# Antibody Fv design against the inhibitor I9 domain-containing protein of Wallemia mellicola

The Fv covered a patch of strands and adjoining loops on the inhibitor I9 domain-containing protein of Wallemia mellicola. This surface combined a cluster of hydrophobic side chains with a histidine-bearing strand and a stretch rich in charged residues. All structures and effects described here were predicted by computation and assessed at the binding interface, and none was measured.

The target sequence, possibly a single domain of the protein: MNAEQHERYIVVFKDSASDAEIKNYAQEVESGGGKIVHHYNPDGIMKSFAGHIPQNVYTSLSAQSGQSPIDFIEKDKEMKIQ

The starting Fv: VH: EVQLLESGGGLVQPGGSLRLSCAASGFTLDDYLVAWVRQAPGKGLEWVSLLLGYNGKTYYADSVKGRFTISRDNSKNTLFLQMNRLRVEDTAVYFCVRSQSIAKSYLPLWGRGTLVTVSS VL: DIQMTQSPSTLSASVGDRVTMTCRASQTIYDLLAWYQQKPGKAPKLLIYQASNLQSGIPSRFSGSGSGTEFTLTISSLQPDDVATYYCQQYDGFYTFGLGTKVEIK

This is the structural model for those sequences.
Amino acid sequence: MNAEQHERYIVVFKDSASDAEIKNYAQEVESGGGKIVHHYNPDGIMKSFAGHIPQNVYTSLSAQSGQSPIDFIEKDKEMKIQ
Amino acid sequence: EVQLLESGGGLVQPGGSLRLSCAASGFTLDDYLVAWVRQAPGKGLEWVSLLLGYNGKTYYADSVKGRFTISRDNSKNTLFLQMNRLRVEDTAVYFCVRSQSIAKSYLPLWGRGTLVTVSS
Amino acid sequence: DIQMTQSPSTLSASVGDRVTMTCRASQTIYDLLAWYQQKPGKAPKLLIYQASNLQSGIPSRFSGSGSGTEFTLTISSLQPDDVATYYCQQYDGFYTFGLGTKVEIK
Repeated sequence: MNAEQHERYIVVFKDSASDAEIKNYAQEVESGGGKIVHHYNPDGIMKSFAGHIPQNVYTSLSAQSGQSPIDFIEKDKEMKIQ
Repeated sequence: EVQLLESGGGLVQPGGSLRLSCAASGFTLDDYLVAWVRQAPGKGLEWVSLLLGYNGKTYYADSVKGRFTISRDNSKNTLFLQMNRLRVEDTAVYFCVRSQSIAKSYLPLWGRGTLVTVSS
Repeated sequence: DIQMTQSPSTLSASVGDRVTMTCRASQTIYDLLAWYQQKPGKAPKLLIYQASNLQSGIPSRFSGSGSGTEFTLTISSLQPDDVATYYCQQYDGFYTFGLGTKVEIK
């Protein structure tokens, strides 16, 4: 399955997350067969990245509550242009 | 049909409180990113607060954090901004706005705005 | 924090002129930039999103270009109805707005 065939999500991090932690999670997504689409500005109010995330990676990221710098994960719905 | 309509603006003294309402019609707040953006007289635009409809997470500009609270009442499809400990620099027209999502947080939908004047 | 610098602050031109204004970001925002038009006493109106996409219902004389840190809004032939203040907005790290370019007819 191509990386782009997986569902697209936005992974949002807690304010306390470091740049290194965010990059490590992005690497975990790619190592699991996903693809990062965009890194949002880490100095912004909402530290996050968007990517195509395989279901098993999504489940692993979601299960890390309480011990993870991840705050929540949002399904990234595409806007219809035409 | 798709509309945002603000109310609750007015004149208030420094240190006072005011609650703004934004009635949404033609769509459900739960499906969108909704926010408040303000504009001081003769000045530019400044985001104030936002609420993610699907999970209820809220965010605030540093200038209002601890003083303002964004909330919603889903039964009335209405967004609120509770403004406490108001300062003269909070004087602005307050716009209720909608974006599709975090990834698409440009603003195709704006309310007409409601004026808040904080004056001693 | 991402700073958005708009220039010029005020722009005077004649009806029919090609008008160009710029927006500069303090760091790359890729193509995550929107443009708004605001007339006195009215709410801003979205013109352009994602740097170059024209919003539905906006006249084709408006166009946007740029990526990274430099962005341009162009009005190919200025009309009296285009007298307004124009704001750019980045949405890479949550939005900040430029201070605006006021367009006038001389």

Residues are numbered sequentially along each chain, and those of the antibody are marked VH or VL.

At the start, VH Ile102 of CDR-H3 lay against target Ile10, Met46, Phe72 and Glu74. VH Trp47, VH Tyr59 and VL Phe94 gathered around target Ile45, while VL Tyr30, VL Leu32 and VL Asp92 met target His38. Each trial was built on and compared with the template, meaning the best design up to that point.

## Trial 1: VH Y59L

The replacement VH Y59L in CDR-H2 made predicted binding weaker. The tyrosine had rested on Ile45 and Met46 in a target loop, whereas the leucine variant could not be placed on the target with confidence. Leucine is hydrophobic too, so the ring's reach, flat face or hydroxyl may have mattered.

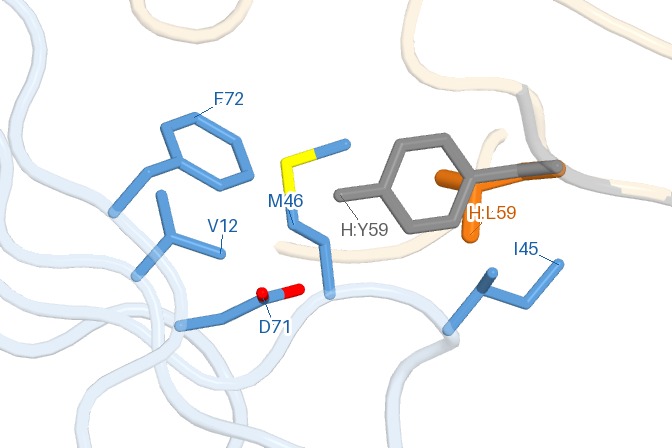
VH Y59L laid onto the template's pose near target Ile45 and Met46, with the old side chain gray, the new one orange and target residues blue. Each close-up shows one of several predicted models, with close polar atoms joined by dashes; the description keeps to bonds found in a majority of the models.

## Trial 2: VH Q100W

With VH Q100W in CDR-H3, predicted binding was about the same, and the template was kept. Glutamine and tryptophan both leaned on target Met79. The much larger ring was accommodated but found no additional partner.

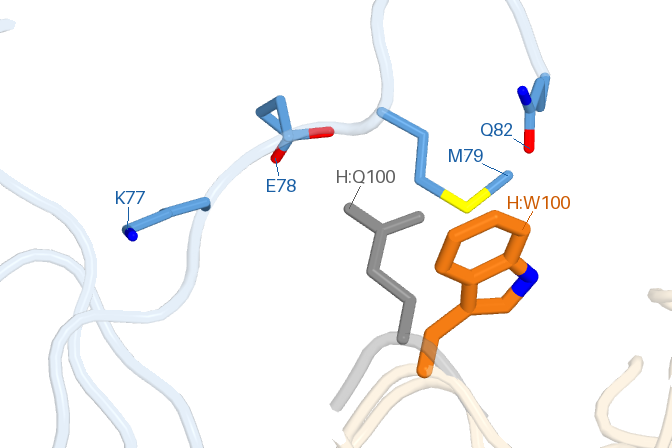
VH Q100W beside target Lys77, Glu78, Met79 and Gln82.

## Trial 3: VH K57I

VH K57I in CDR-H2 left predicted binding essentially unchanged and was not adopted. Isoleucine preserved the lysine's contact with target Phe72 but could not form its salt bridge to target Asp71. VL Phe94 also lost contact with target Met46. The salt bridge may have contributed little, as is common when water competes for both charges.

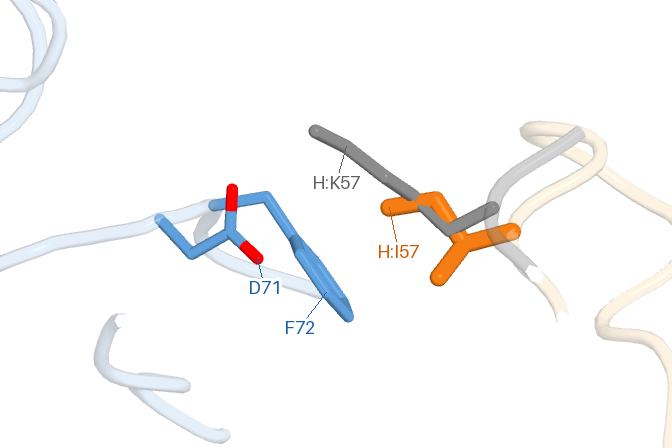
VH K57I with target Asp71 and Phe72.

## Trial 4: VH Q100L and VH S101G

Together, VH Q100L and VH S101G in CDR-H3 gave stronger predicted binding, and this variant became the template. Leucine took over the glutamine's packing against target Met79. The serine had only grazed target Glu74 and Asp76, and glycine grazed Glu74 alone.

Elsewhere, VH Asp31 gained a backbone hydrogen bond to target Lys77, while VH Lys104 stopped packing against target Glu78 and came near the like charge of target Arg8. Leucine is a natural partner for a nonpolar methionine, and glycine may have let the loop settle differently, but neither replacement was tested alone.

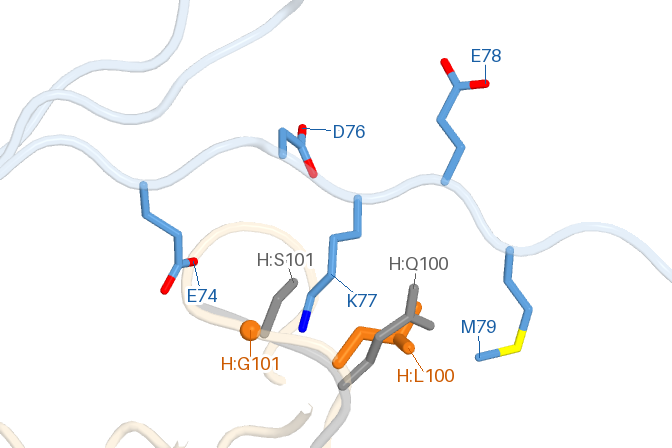
VH Q100L and VH S101G near target Glu74, Asp76, Lys77 and Met79.

## Trial 5: VH K104Q

Predicted binding was weaker after VH K104Q in CDR-H3. In the template, the lysine formed a salt bridge with target Asp76 and a hydrogen bond to the backbone of target Lys77. Glutamine only brushed those residues and target Met79. The lysine's bonds apparently outweighed any repulsion from target Arg8.

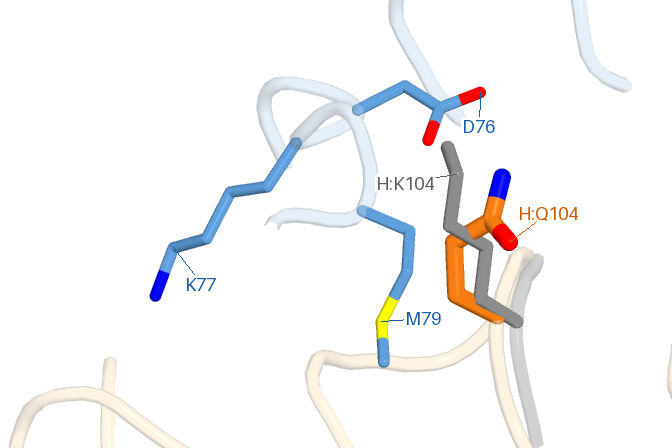
VH K104Q with target Asp76, Lys77 and Met79.

## Trial 6: VL Y95F

VL Y95F, which removed a hydroxyl from CDR-L3, weakened predicted binding. Neither ring touched the target consistently, so the contacts did not explain the loss.

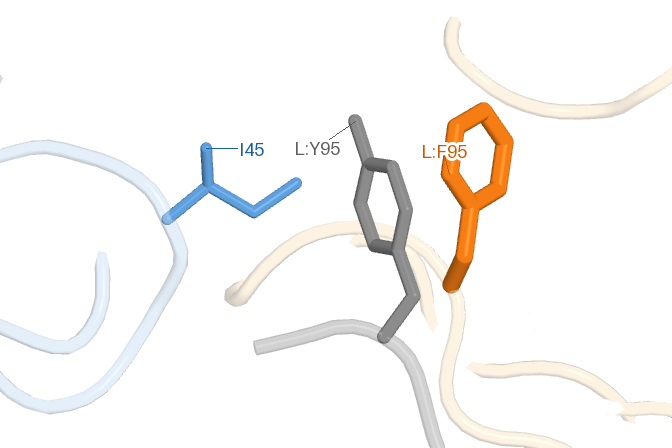
VL Y95F shown with target Ile45.

## Trial 7: VH L50I

VH L50I in CDR-H2 made predicted binding much weaker. The leucine had lightly touched target Ile45, and isoleucine made no lasting contact. VH Ala103 also came away from target Ile10. A new hydrogen bond from VH Tyr54 to target Glu74 and a salt bridge from VH Lys104 to target Glu78 did not compensate.

So large an effect from so marginal a contact suggested a structural role. Isoleucine branches closer to the backbone than leucine and may have disturbed the seating of the neighboring loops.

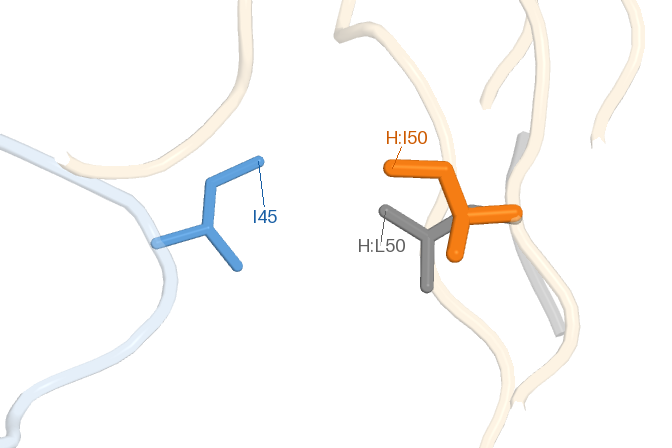
VH L50I shown with target Ile45.

## Trial 8: VH I102L

The CDR-H3 replacement VH I102L led to weaker predicted binding. Leucine retained the packing against target Met46, Phe72 and Glu74 and the backbone hydrogen bond to Glu74, but it no longer reached target Ile10. VL Leu32 also lost target Tyr40.

VH Tyr54 and the backbone of VH Ala103 both gained hydrogen bonds to target Glu74. As in the previous trial, added polar contacts did not seem to repay the lost packing.

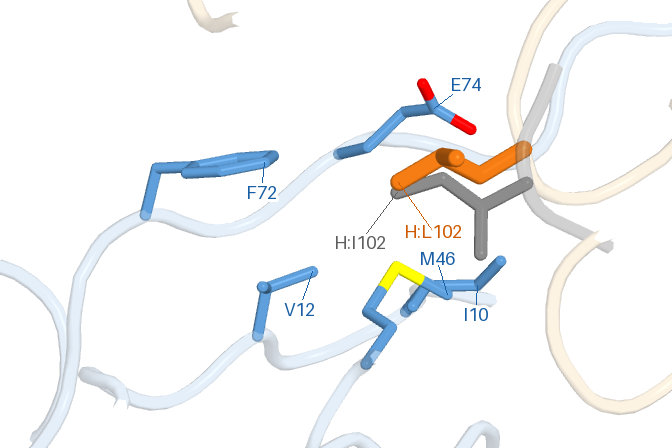
VH I102L among target Ile10, Met46, Phe72 and Glu74.

## Trial 9: VH K104Q and VH S105T

Combining VH K104Q with VH S105T in CDR-H3 weakened predicted binding. This time the glutamine held the hydrogen bond to the backbone of target Lys77, and VH Tyr54 gained one to target Glu74, but the salt bridge to target Asp76 was again missing. Neither serine nor threonine at VH position 105 steadily engaged the target. Given trial 5, loss of the lysine was the likelier cause.

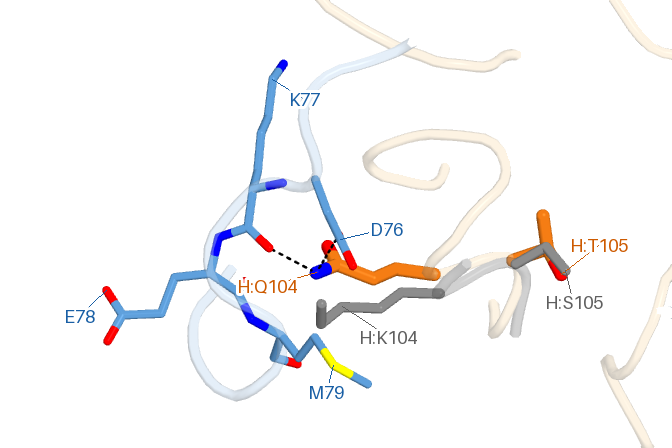
VH K104Q and VH S105T near target Asp76, Lys77, Glu78 and Met79.

## Trial 10: VH L52S and VL Y30R

With VH L52S in CDR-H2 and VL Y30R in CDR-L1, predicted binding was far weaker. The leucine had packed against target Phe72 and the tyrosine against target His38, and the variant had no reliable pose. Exchanging both for more polar side chains may have loosened separate parts of the interface at once, though their shares could not be told apart.

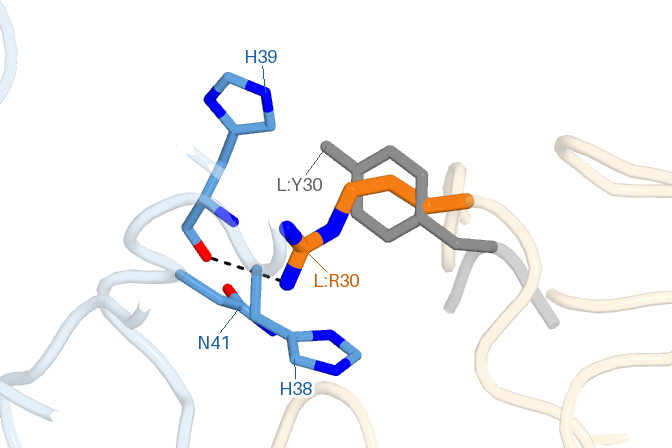
VL Y30R with target His38, His39 and Asn41.

## Trial 11: VH K104S

Shortening the CDR-H3 lysine through VH K104S gave weaker predicted binding. Serine had no stable contact with the target, so the bonds to target Asp76 and Lys77 were both gone. Along with the glutamine variants, this pointed to a preference for a long, positive side chain beside this largely acidic loop.

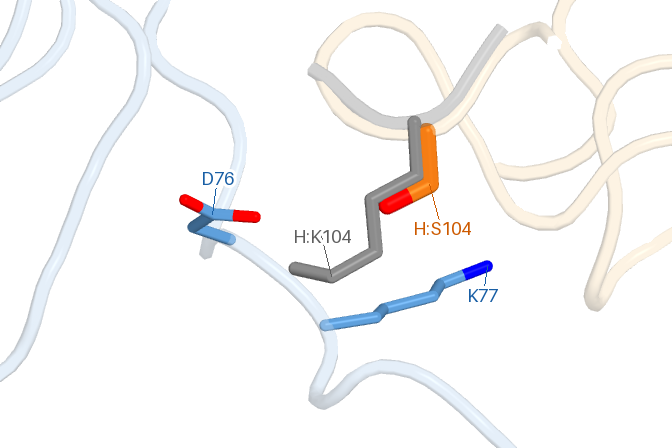
VH K104S with target Asp76 and Lys77.

## Trial 12: VH G101Y and VH A103P

The CDR-H3 pair VH G101Y and VH A103P weakened predicted binding. Where glycine had just touched target Glu74, tyrosine lay against target Phe72. Proline gave up the alanine's contact with target Ile10 and only skimmed target Met46 and Ser48.

The Fv shifted, bringing VH Leu33 and VH Leu52 onto target Ile45 in place of VH Trp47 and breaking the bond from VH Asp31 to target Lys77. Removing a glycine and adding a proline both restrict a backbone, so either could have reshaped the loop.

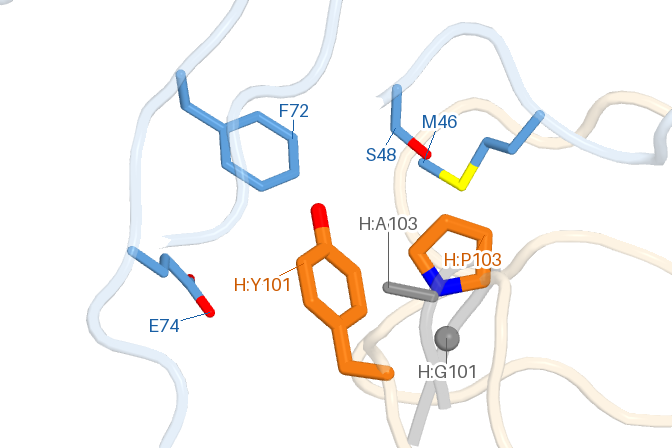
VH G101Y and VH A103P near target Met46, Ser48, Phe72 and Glu74, with the old binder laid onto the new pose.

## Trial 13: VH I102R

VH I102R in CDR-H3 made predicted binding stronger and was carried into the template. Arginine kept the packing against target Phe72 and the backbone hydrogen bond to target Glu74, but gave up the isoleucine's packing against target Ile10, Met46 and Glu74. It formed no salt bridge of its own.

The Fv moved on the target. VH Leu52 went from target Phe72 to Ile45, VH Lys57 gained a salt bridge with target Asp15, and VH Tyr59 hydrogen-bonded to the backbone of target Ile45. VH Trp47 lost target Ile45, and VH Asp31 lost target Lys77. The benefit probably came from this new arrangement as a whole, in which arginine could still lie against an aromatic ring.

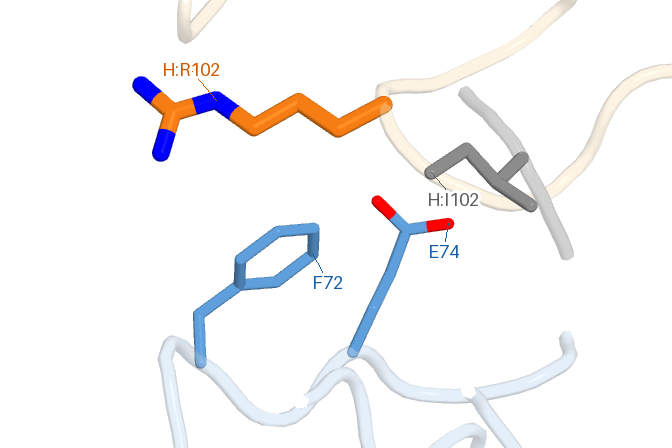
VH I102R with target Phe72 and Glu74, the old binder laid onto the new pose.

## Trial 14: VH L50R and VH G101L

Predicted binding became much weaker with VH L50R in CDR-H2 and VH G101L in CDR-H3. VH Leu50 now packed against target Ile45 in the template, and arginine hardly touched that residue. VH Leu52 and VH Tyr59 lost their hold on it too. VH Leu101 and VH Arg102 gained packing against target Glu74, but VH Lys104 lost its backbone hydrogen bond there.

A charge plausibly disrupted the nonpolar cluster around target Ile45. That would fit the sensitivity of VH position 50 in trial 7, although either replacement could have contributed.

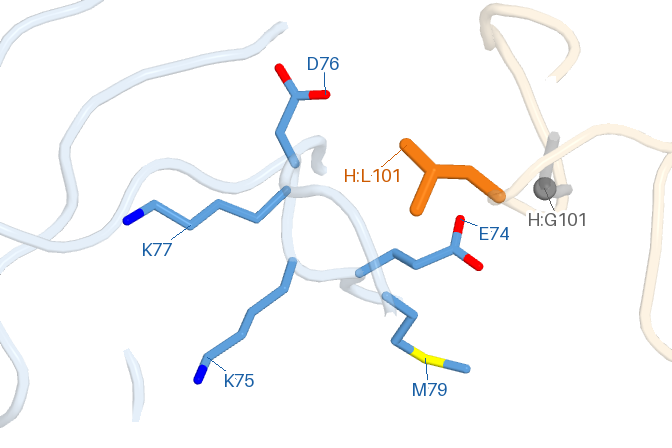
VH G101L near target Glu74, Lys75, Asp76 and Met79.

## Trial 15: VL D31S and VL G93S

VL D31S in CDR-L1 and VL G93S in CDR-L3 left predicted binding about level, so the template stood. VL Ser31 lacked the aspartate's salt bridge to target Arg8. VL Ser93 hydrogen-bonded to the backbone of target Asp43, in a loop the glycine had only brushed. VL Gln50 also gained a hydrogen bond to target Arg8, and VL Asp92 settled against target Asn41. The gains and the loss may have cancelled.

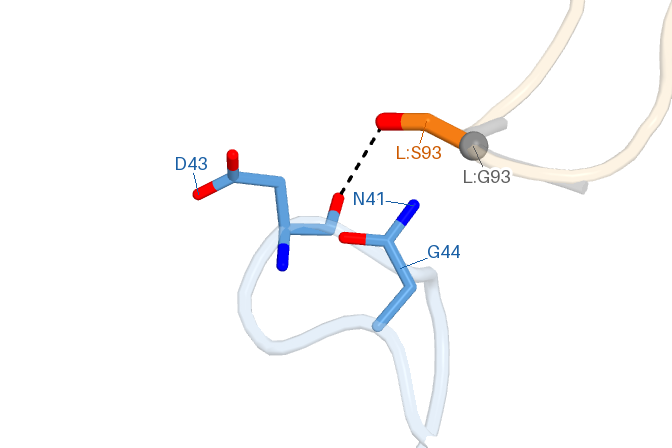
VL G93S beside target Asn41, Asp43 and Gly44.

## Trial 16: VL L32Q

VL L32Q in CDR-L1 made no appreciable difference to predicted binding and was not retained. Glutamine lay against target His38 as leucine had, suggesting that this partly polar ring accepted either neighbor. VH Ala103 lost its packing with target Met46, as did VH Lys104 with target Glu74, at no evident net cost.

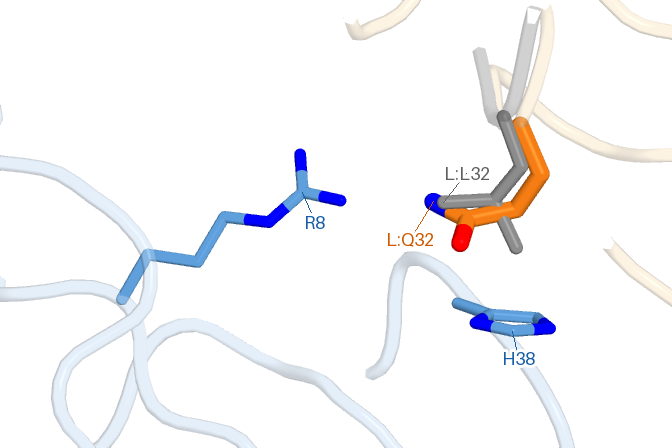
VL L32Q with target Arg8 and His38.

## Trial 17: VH R102F

After VH R102F in CDR-H3, predicted binding was far weaker. Arginine had contacted target Phe72 and Glu74, while the phenylalanine variant yielded no trustworthy placement. A rigid ring may not have fitted where the aliphatic side chains and flexible arginine had, but there were no contacts to confirm this.

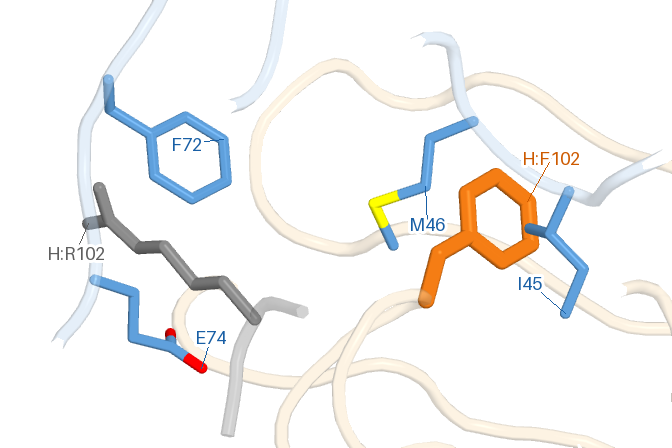
VH R102F laid onto the template's pose near target Ile45, Met46, Phe72 and Glu74.

## The final design

The best design was the template from trial 13, carrying VH Q100L, VH S101G and VH I102R. Its predicted binding was far stronger than that of the starting Fv, and its interface was modelled with moderate confidence.

The final Fv: VH: EVQLLESGGGLVQPGGSLRLSCAASGFTLDDYLVAWVRQAPGKGLEWVSLLLGYNGKTYYADSVKGRFTISRDNSKNTLFLQMNRLRVEDTAVYFCVRSLGRAKSYLPLWGRGTLVTVSS VL: DIQMTQSPSTLSASVGDRVTMTCRASQTIYDLLAWYQQKPGKAPKLLIYQASNLQSGIPSRFSGSGSGTEFTLTISSLQPDDVATYYCQQYDGFYTFGLGTKVEIK

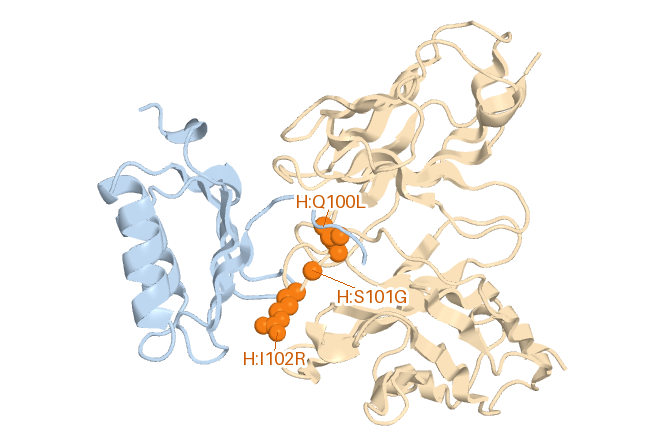
The whole final complex, with the target pale blue, the Fv pale orange and the side chains that differ from the start as orange spheres.

## What the target wanted from a binder

The predictions favored a nonpolar surround for target Ile45, supplied by VH Leu33, VH Leu50, VH Leu52 and VL Phe94, with VH Tyr59 bonding to its backbone. They also favored a CDR-H3 lying along the target's strand, where VH residues 102 to 104 made backbone hydrogen bonds to target Glu74 and the small VH Ala103 fitted against target Ile10, Met46 and Phe72. Arginine did best at VH position 102, lysine at VH position 104, and leucine with glycine, as a pair, at VH positions 100 and 101.

There was more latitude at VH positions 57 and 100 in the starting pose, and at VL position 32 in the final one. The changes to avoid, by these predictions, were replacing VH Leu50 even with its isomer, trading VH Tyr59 for leucine, removing the charge of VH Lys104 or the hydroxyl of VL Tyr95, and putting leucine or especially phenylalanine at VH position 102.